# Reading the interface between a minibinder and a universal stress protein

The starting design was a helical minibinder of 68 residues, modelled with its second, third and fourth helices against a universal stress protein family protein from Actinomycetes.

Target sequence: MILGLSLGHRTVREAEHWLTTHVVPLGLPDMVACTHLLATPYPHVALSVSVPAATDRLAALPPTPPELREAADRAAAEHAAGRSGRAVRYPGVDRLVGTLTVGEVLTGSAITRVVVLGGSTAAAETALDTRDFVRPQWRDGELTLVAMPHHTGGLAPFEVPDPTPCCADH

Starting binder: NKIIELLEKKFKDKDKDKFKLFSKLLEKVKKSGDENAEKIEKEIYEEFINYFRRKKYIEFEYELRKLQ

Modelled complex:
Amino acid sequence: MILGLSLGHRTVREAEHWLTTHVVPLGLPDMVACTHLLATPYPHVALSVSVPAATDRLAALPPTPPELREAADRAAAEHAAGRSGRAVRYPGVDRLVGTLTVGEVLTGSAITRVVVLGGSTAAAETALDTRDFVRPQWRDGELTLVAMPHHTGGLAPFEVPDPTPCCADH
Amino acid sequence: NKIIELLEKKFKDKDKDKFKLFSKLLEKVKKSGDENAEKIEKEIYEEFINYFRRKKYIEFEYELRKLQ
């Protein structure tokens, strides 16, 4: 079961906060919840949520306004096809803290692929410093983590958290 | 590439560490002699474009529309 919705969120931070406060408390087992950067009808962030089994708990969420329906449908389609969407919540995400190996990420979460920016290969024993912020993306039918070389010789996720207002400009 | 020039104009001074990484990765791939270098460079460009879309989504989309 896959639900697309859009409430016209203007930033990724705003959309992720909304997912955390409204969707996560529904307690949906094995949920994958994503954000999608869309340009139509105007630039905004849409949402998608999948669960393995049908549930009526998603009916508690507000309906997508009519002008955003096409965006919501696009978010659902991209998620269903494994084509795009950055996952905020997914099975195993709470275990992805500290430094792990690539193998531990792949066996302990819904992430099925780690891609190293620049063409290097990610061996299972390679250390990955999660920085406690792991946001894989749907690509080619897989939840894929894009990693970058770390100065210590291992890997770190390429994506970083959005800066907080009190510390962002420093 | 016009998109990369836009990224440099808008974001280079705001996120110097990411632009240093971008330059180092491209330089490494160009020096490697890898037969897949062109594909790898395209992947690097796409990831950096998407990174900035997520950080400055509205501003970035507006500037992209000007290039079309």

All structures and effects described here are a model's predictions, plausible but untested by experiment.

Binder helix 2 lay along the target's hydrophobic L117, M148 and F158. Helix 3 shared that patch and made salt bridges from its E47, R54 and K55 to target R139, E159 and D162, respectively. Helix 4 met the target loop carrying A39 and P43. Each candidate was made from the baseline, the best design so far, and compared with it.

## Helix 4 and the neighboring helices

The first candidate changed K to M at position 18, R to W at position 54 and Y to M at position 57. Predicted affinity decreased. Binder M57 gained contact with target L37, P43, H44 and V45, but M18 lost a hydrogen bond to the backbone of target F158, and W54 gave up polar links to target Q137 and E159. Those losses may have outweighed the added packing.

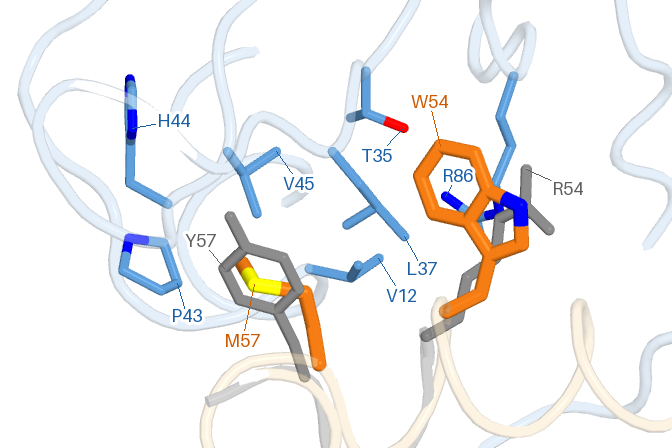
R to W at position 54 and Y to M at position 57 near target V12, L37, P43 and R86, with old side chains gray, new ones orange and target residues blue. The close-ups each come from a single predicted structure, whose polar contacts are dashed; the discussion ignores those that don't recur across predictions.

Mutating F to L at position 19 and E to I at position 61 also lowered predicted affinity. Position 19 had no lasting contact in either form. Binder E61 had rested against target P43, whereas I61 did not, and binder R65 lost its hydrogen bond to the backbone of target A39, suggesting a looser helix 4.

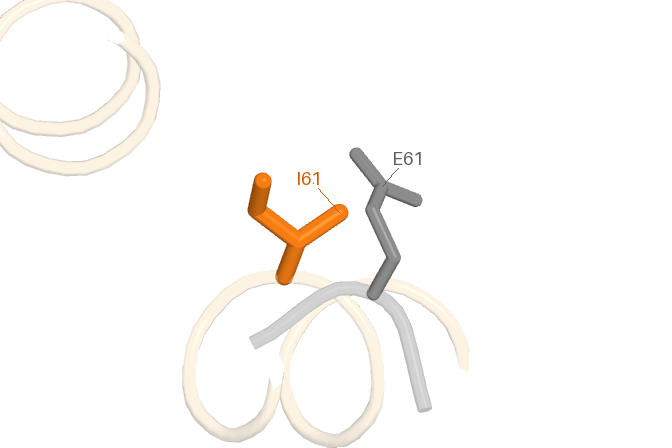
E to I at position 61, with the old binder superimposed on the new pose and no target residue near enough to draw.

## The patch around target L117 and F158

Next came I to F at position 44, E to W at position 47 and E to V at position 61. This candidate was predicted to bind far worse, and it could not be placed reliably. Binder E47 had paired with target R139, while I44 had skimmed target L117 and G118. Lost charge and added bulk are both possible causes.

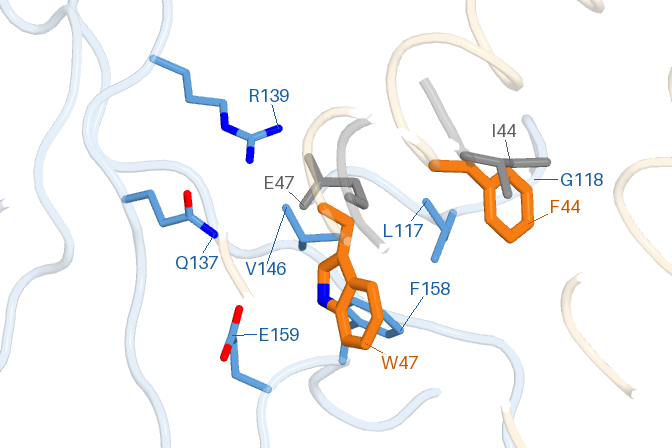
E to W at position 47 and I to F at position 44, overlaid on the earlier pose beside target L117, G118 and R139.

With K to T at position 18, L to I at position 21 and L to V at position 25, predicted affinity fell. Binder positions 18 and 21 both let go of target F158, and position 25 lost target P149. Binder R54 and R65 lost contacts too. These beta-branched replacements may have reached the patch less well or suited the helix poorly.

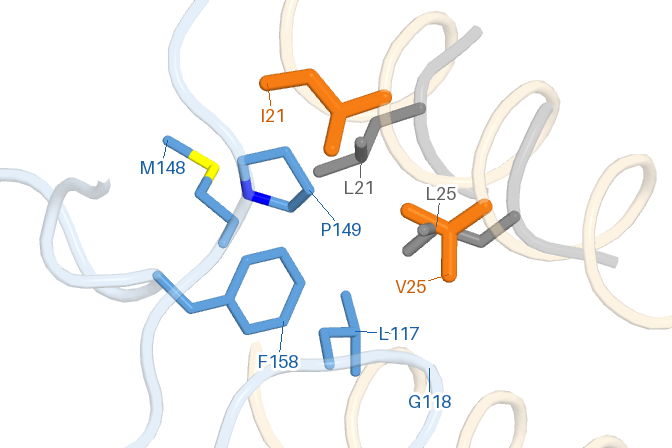
L to I at position 21 and L to V at position 25, with target L117, M148, P149 and F158.

## From target P43 across to R139

The following candidate combined L to Q at position 21, F to L at position 48 and Y to L at position 57. Predicted affinity increased greatly, and it became the baseline. Where binder Y57 had made no consistent contact, L57 nestled against target L37, P43 and H44. Binder Q21 and L48 touched the target only lightly, but L25 and V29 now reached target G118, and E47 reached target F158. The helices may have seated better, though no single mutation can take the credit.

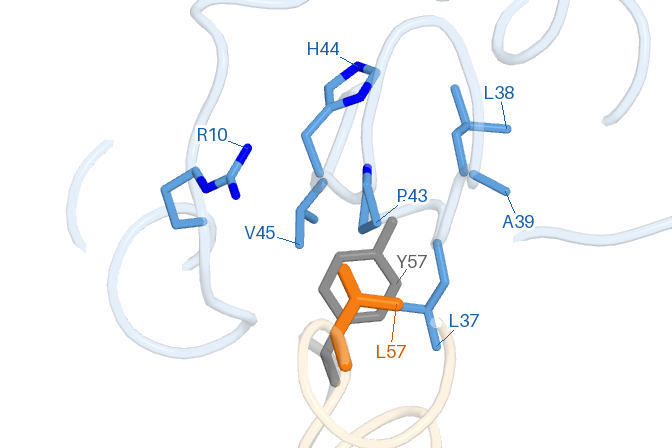
Y to L at position 57 beside target L37, P43 and H44.

Changing I to V at position 40, E to K at position 47 and K to R at position 55 sharply decreased predicted affinity. No dependable arrangement emerged. In the baseline's geometry, binder K47 would face target R139, turning attraction into repulsion, which seems a likelier cause than the two conservative mutations.

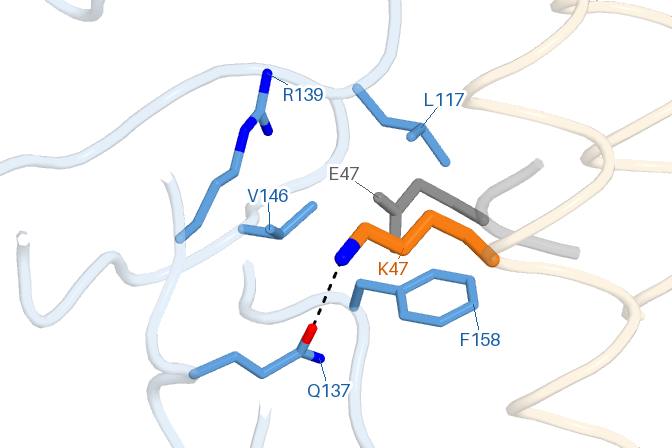
E to K at position 47 among target L117, R139, V146 and F158.

A candidate with I to V at position 58 and L to K at position 64 was predicted to bind better, and both mutations entered the baseline. Binder position 58 lay against target R10 before and after, while position 64 stayed out of the interface. The contacts do not explain this gain.

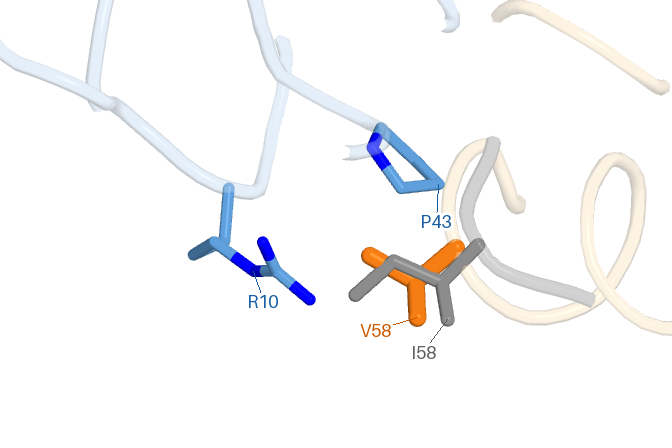
I to V at position 58 near target R10 and P43.

## Target M148 and V160

Three mutations followed: Q to L at position 21, Y to F at position 51 and V to P at position 58. Predicted affinity dropped steeply. Binder F51 kept target F158 but lost V160, and positions 21 and 58 retained only glancing contact with target M148 and R10, respectively. Proline, which lacks a backbone amide hydrogen, may also have disturbed helix 4.

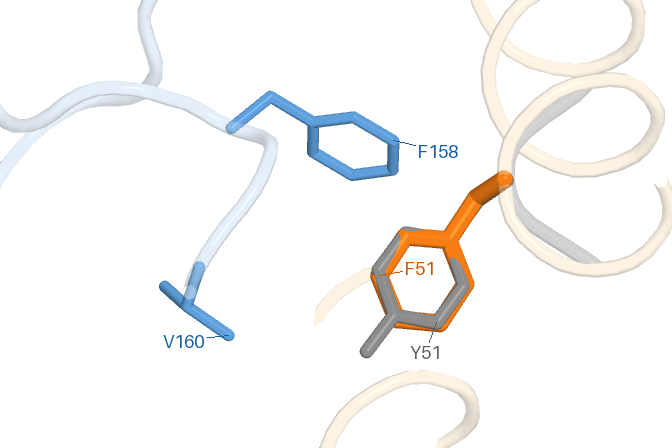
Y to F at position 51 with target F158 and V160.

Pairing L to W at position 25 with Y to F at position 51 gave a candidate predicted to bind much worse. This time binder F51 kept both of its partners. Binder W25 traded target G118 for P149, and binder V29 also lost G118. The large indole may have held helix 2 away from that loop, although a cost from removing the tyrosine hydroxyl cannot be excluded.

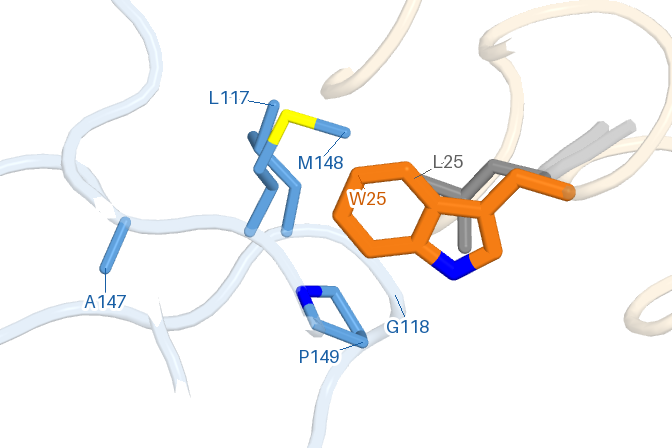
L to W at position 25 beside target L117, G118, M148 and P149.

## The charged residues of helix 3

Another candidate carried L to M at position 25, E to K at position 47 and R to Q at position 53. Its predicted affinity was far lower, and its placement was uncertain. It reversed the charge facing target R139 and replaced binder R53, which in the baseline donated a hydrogen bond to the backbone of target L37. Either could have mattered.

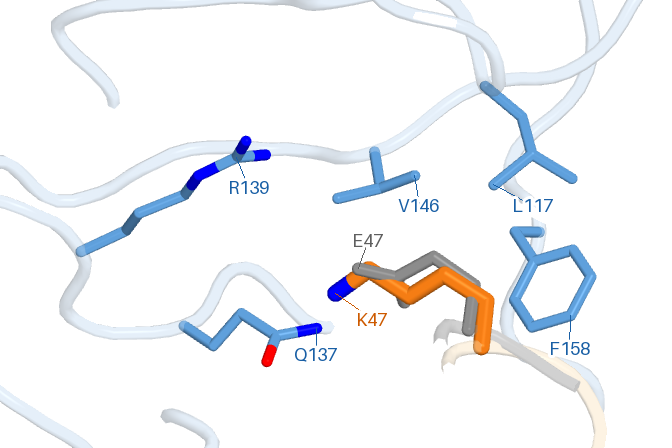
E to K at position 47 near target Q137, R139 and V146.

For E to Y at position 47, R to K at position 54 and R to V at position 65, the prediction was much worse binding. The model found no convincing fit. Binder R65 had been marginal, so the salt bridges are stronger suspects: tyrosine offers target R139 no negative charge, and lysine may not reproduce arginine's pairing with target E159.

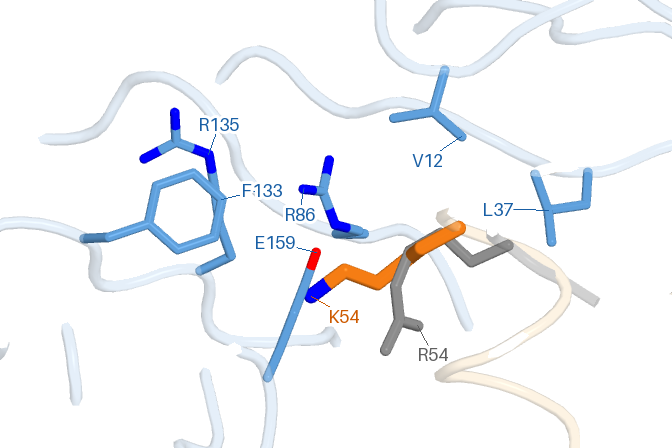
R to K at position 54, overlaid on the earlier pose with target V12, R86 and E159.

## The two flanks, at target L37 and M148

Mutating L to E at position 57 and R to Y at position 65 caused a large decrease in predicted affinity. The binder shifted, and neither new residue held on to the target. Binder L57 had covered a largely nonpolar site around target L37 and P43, where burying a carboxylate would probably be costly.

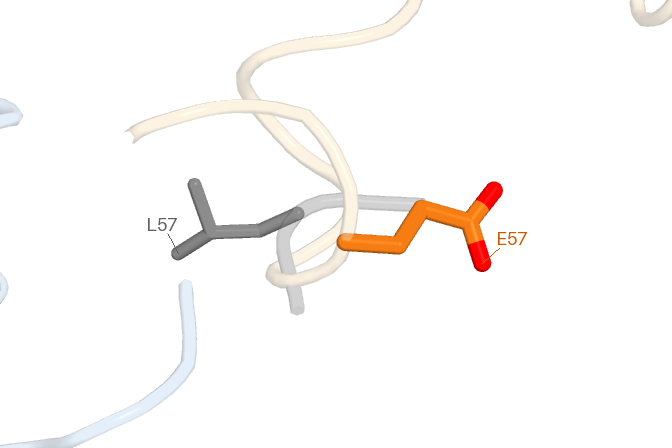
L to E at position 57, with the old binder superimposed on the new pose and no target residue within drawing distance.

The next candidate changed Q to F at position 21, L to M at position 25 and R to D at position 53. It was predicted to bind far worse. Without a trustworthy structure the cause is uncertain, but binder F21 might have crowded target M148, and aspartate could not replace arginine as a hydrogen bond donor to target L37.

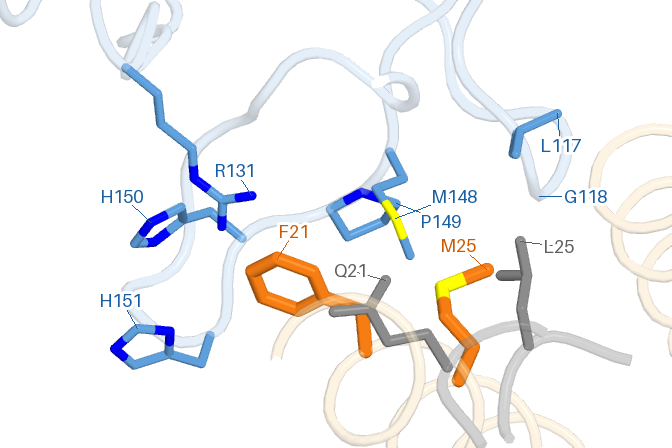
L to M at position 25 and Q to F at position 21 near target L117, M148 and P149.

With R to K at position 53 and L to E at position 57, predicted affinity again fell heavily. Binder K53 lost the backbone hydrogen bond to target L37, and E57 left the leucine's site. The binder moved, separating its Y51 from target V160 and bringing its K18 near the similarly charged target R131. Both candidates containing E57 had now shifted, consistent with that site disfavoring an acid.

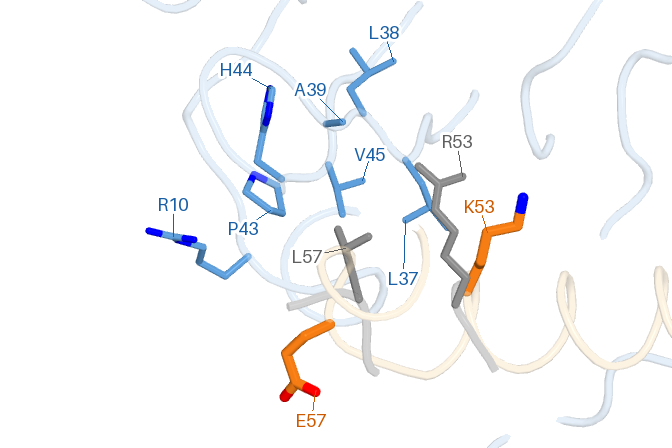
L to E at position 57 and R to K at position 53 with target R10, L37, P43 and H44.

## Around target F158 and L117

Introducing F to Y at position 22 and Y to E at position 62 left predicted affinity essentially unchanged, so the baseline was kept. Binder Y22 gained contact with target L117, M148 and F158, while position 62 remained uninvolved. Extra contact did not translate into a predicted benefit.

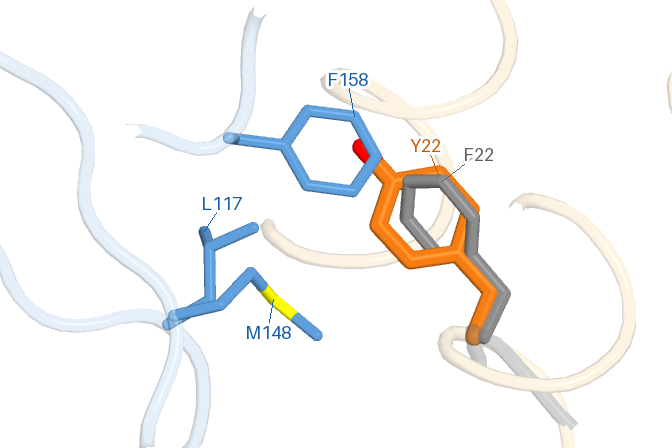
F to Y at position 22 beside target L117, M148 and F158.

The combination of E to Q at position 43, Y to W at position 51 and V to I at position 58 was predicted to bind worse. Positions 43 and 58 kept their contacts, but binder W51 lost target V160, perhaps because its larger ring fitted differently. Restoring I58 also undid part of an earlier favorable pair.

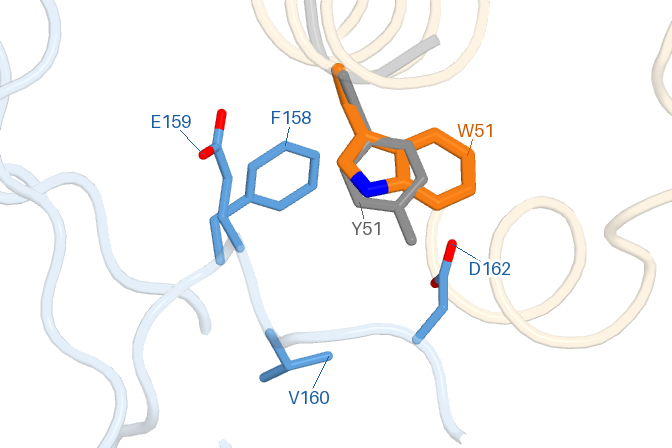
Y to W at position 51 near target F158, V160 and D162.

After L to F at position 25 and R to I at position 53, predicted affinity decreased greatly. The model could not settle on a placement. Binder F25 may have been too bulky beside target G118, and the I53 side chain could offer no hydrogen bond to target L37.

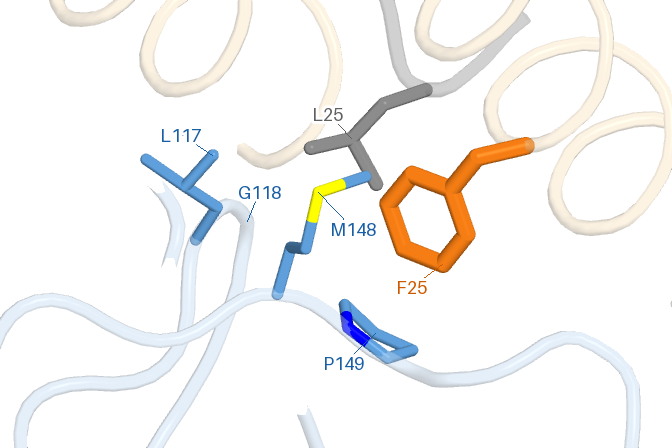
L to F at position 25 with target L117, G118, M148 and P149.

A candidate with E to Q at position 47 and K to N at position 55 was predicted to bind much worse. Binder Q47 preserved the packing against target L117, V146 and F158 but lost the salt bridge to target R139, which paired with binder E43 instead. Binder Y51 also lost target V160. Since K55 only grazed the target in this baseline, the charge at position 47 is the likelier explanation.

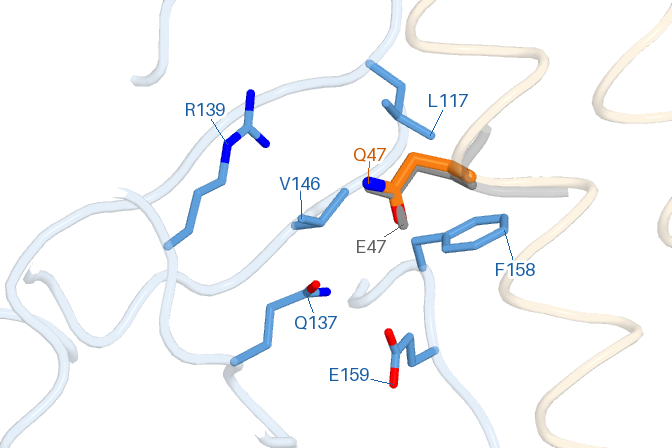
E to Q at position 47 among target L117, R139, V146 and F158.

## The whole interface

The best design overall carried L to Q at position 21, F to L at position 48, Y to L at position 57, I to V at position 58 and L to K at position 64. It was predicted to bind far better than the start, with a confidently modelled interface.

Final binder: NKIIELLEKKFKDKDKDKFKQFSKLLEKVKKSGDENAEKIEKEIYEELINYFRRKKLVEFEYEKRKLQ

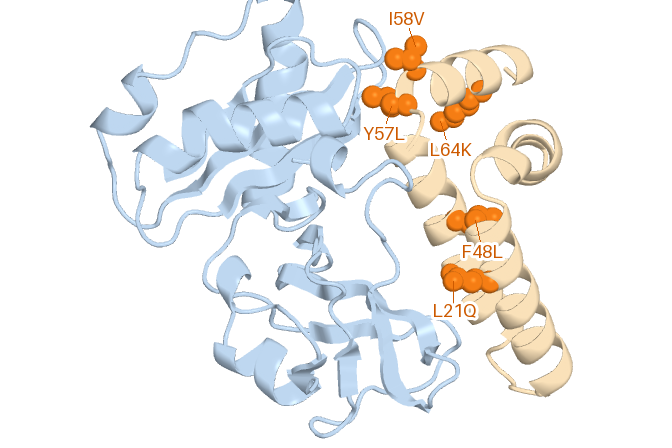
The final complex, with the target pale blue, the binder pale orange and side chains that differ from the start as orange spheres.

Mutations always came in groups, so the preferences of individual positions are inferences. The predictions most consistently favor glutamate at binder position 47, lying across the hydrophobic patch while pairing with target R139. They also favor arginines at positions 53 and 54, serving the target's L37 backbone and E159, and lysine at position 18 for the backbone of target F158.

For packing, they favor leucine at position 57 against target L37, P43 and H44, leucine at position 25 beside target L117 and G118, and tyrosine at position 51 spanning target F158 and V160. Modest hydrophobic side chains at binder positions 29, 40 and 58 complete the fit. The changes to avoid, by these predictions, are removing the negative charge at position 47, replacing either arginine, putting an acid at position 57, altering the ring at position 51 and placing an aromatic at position 25.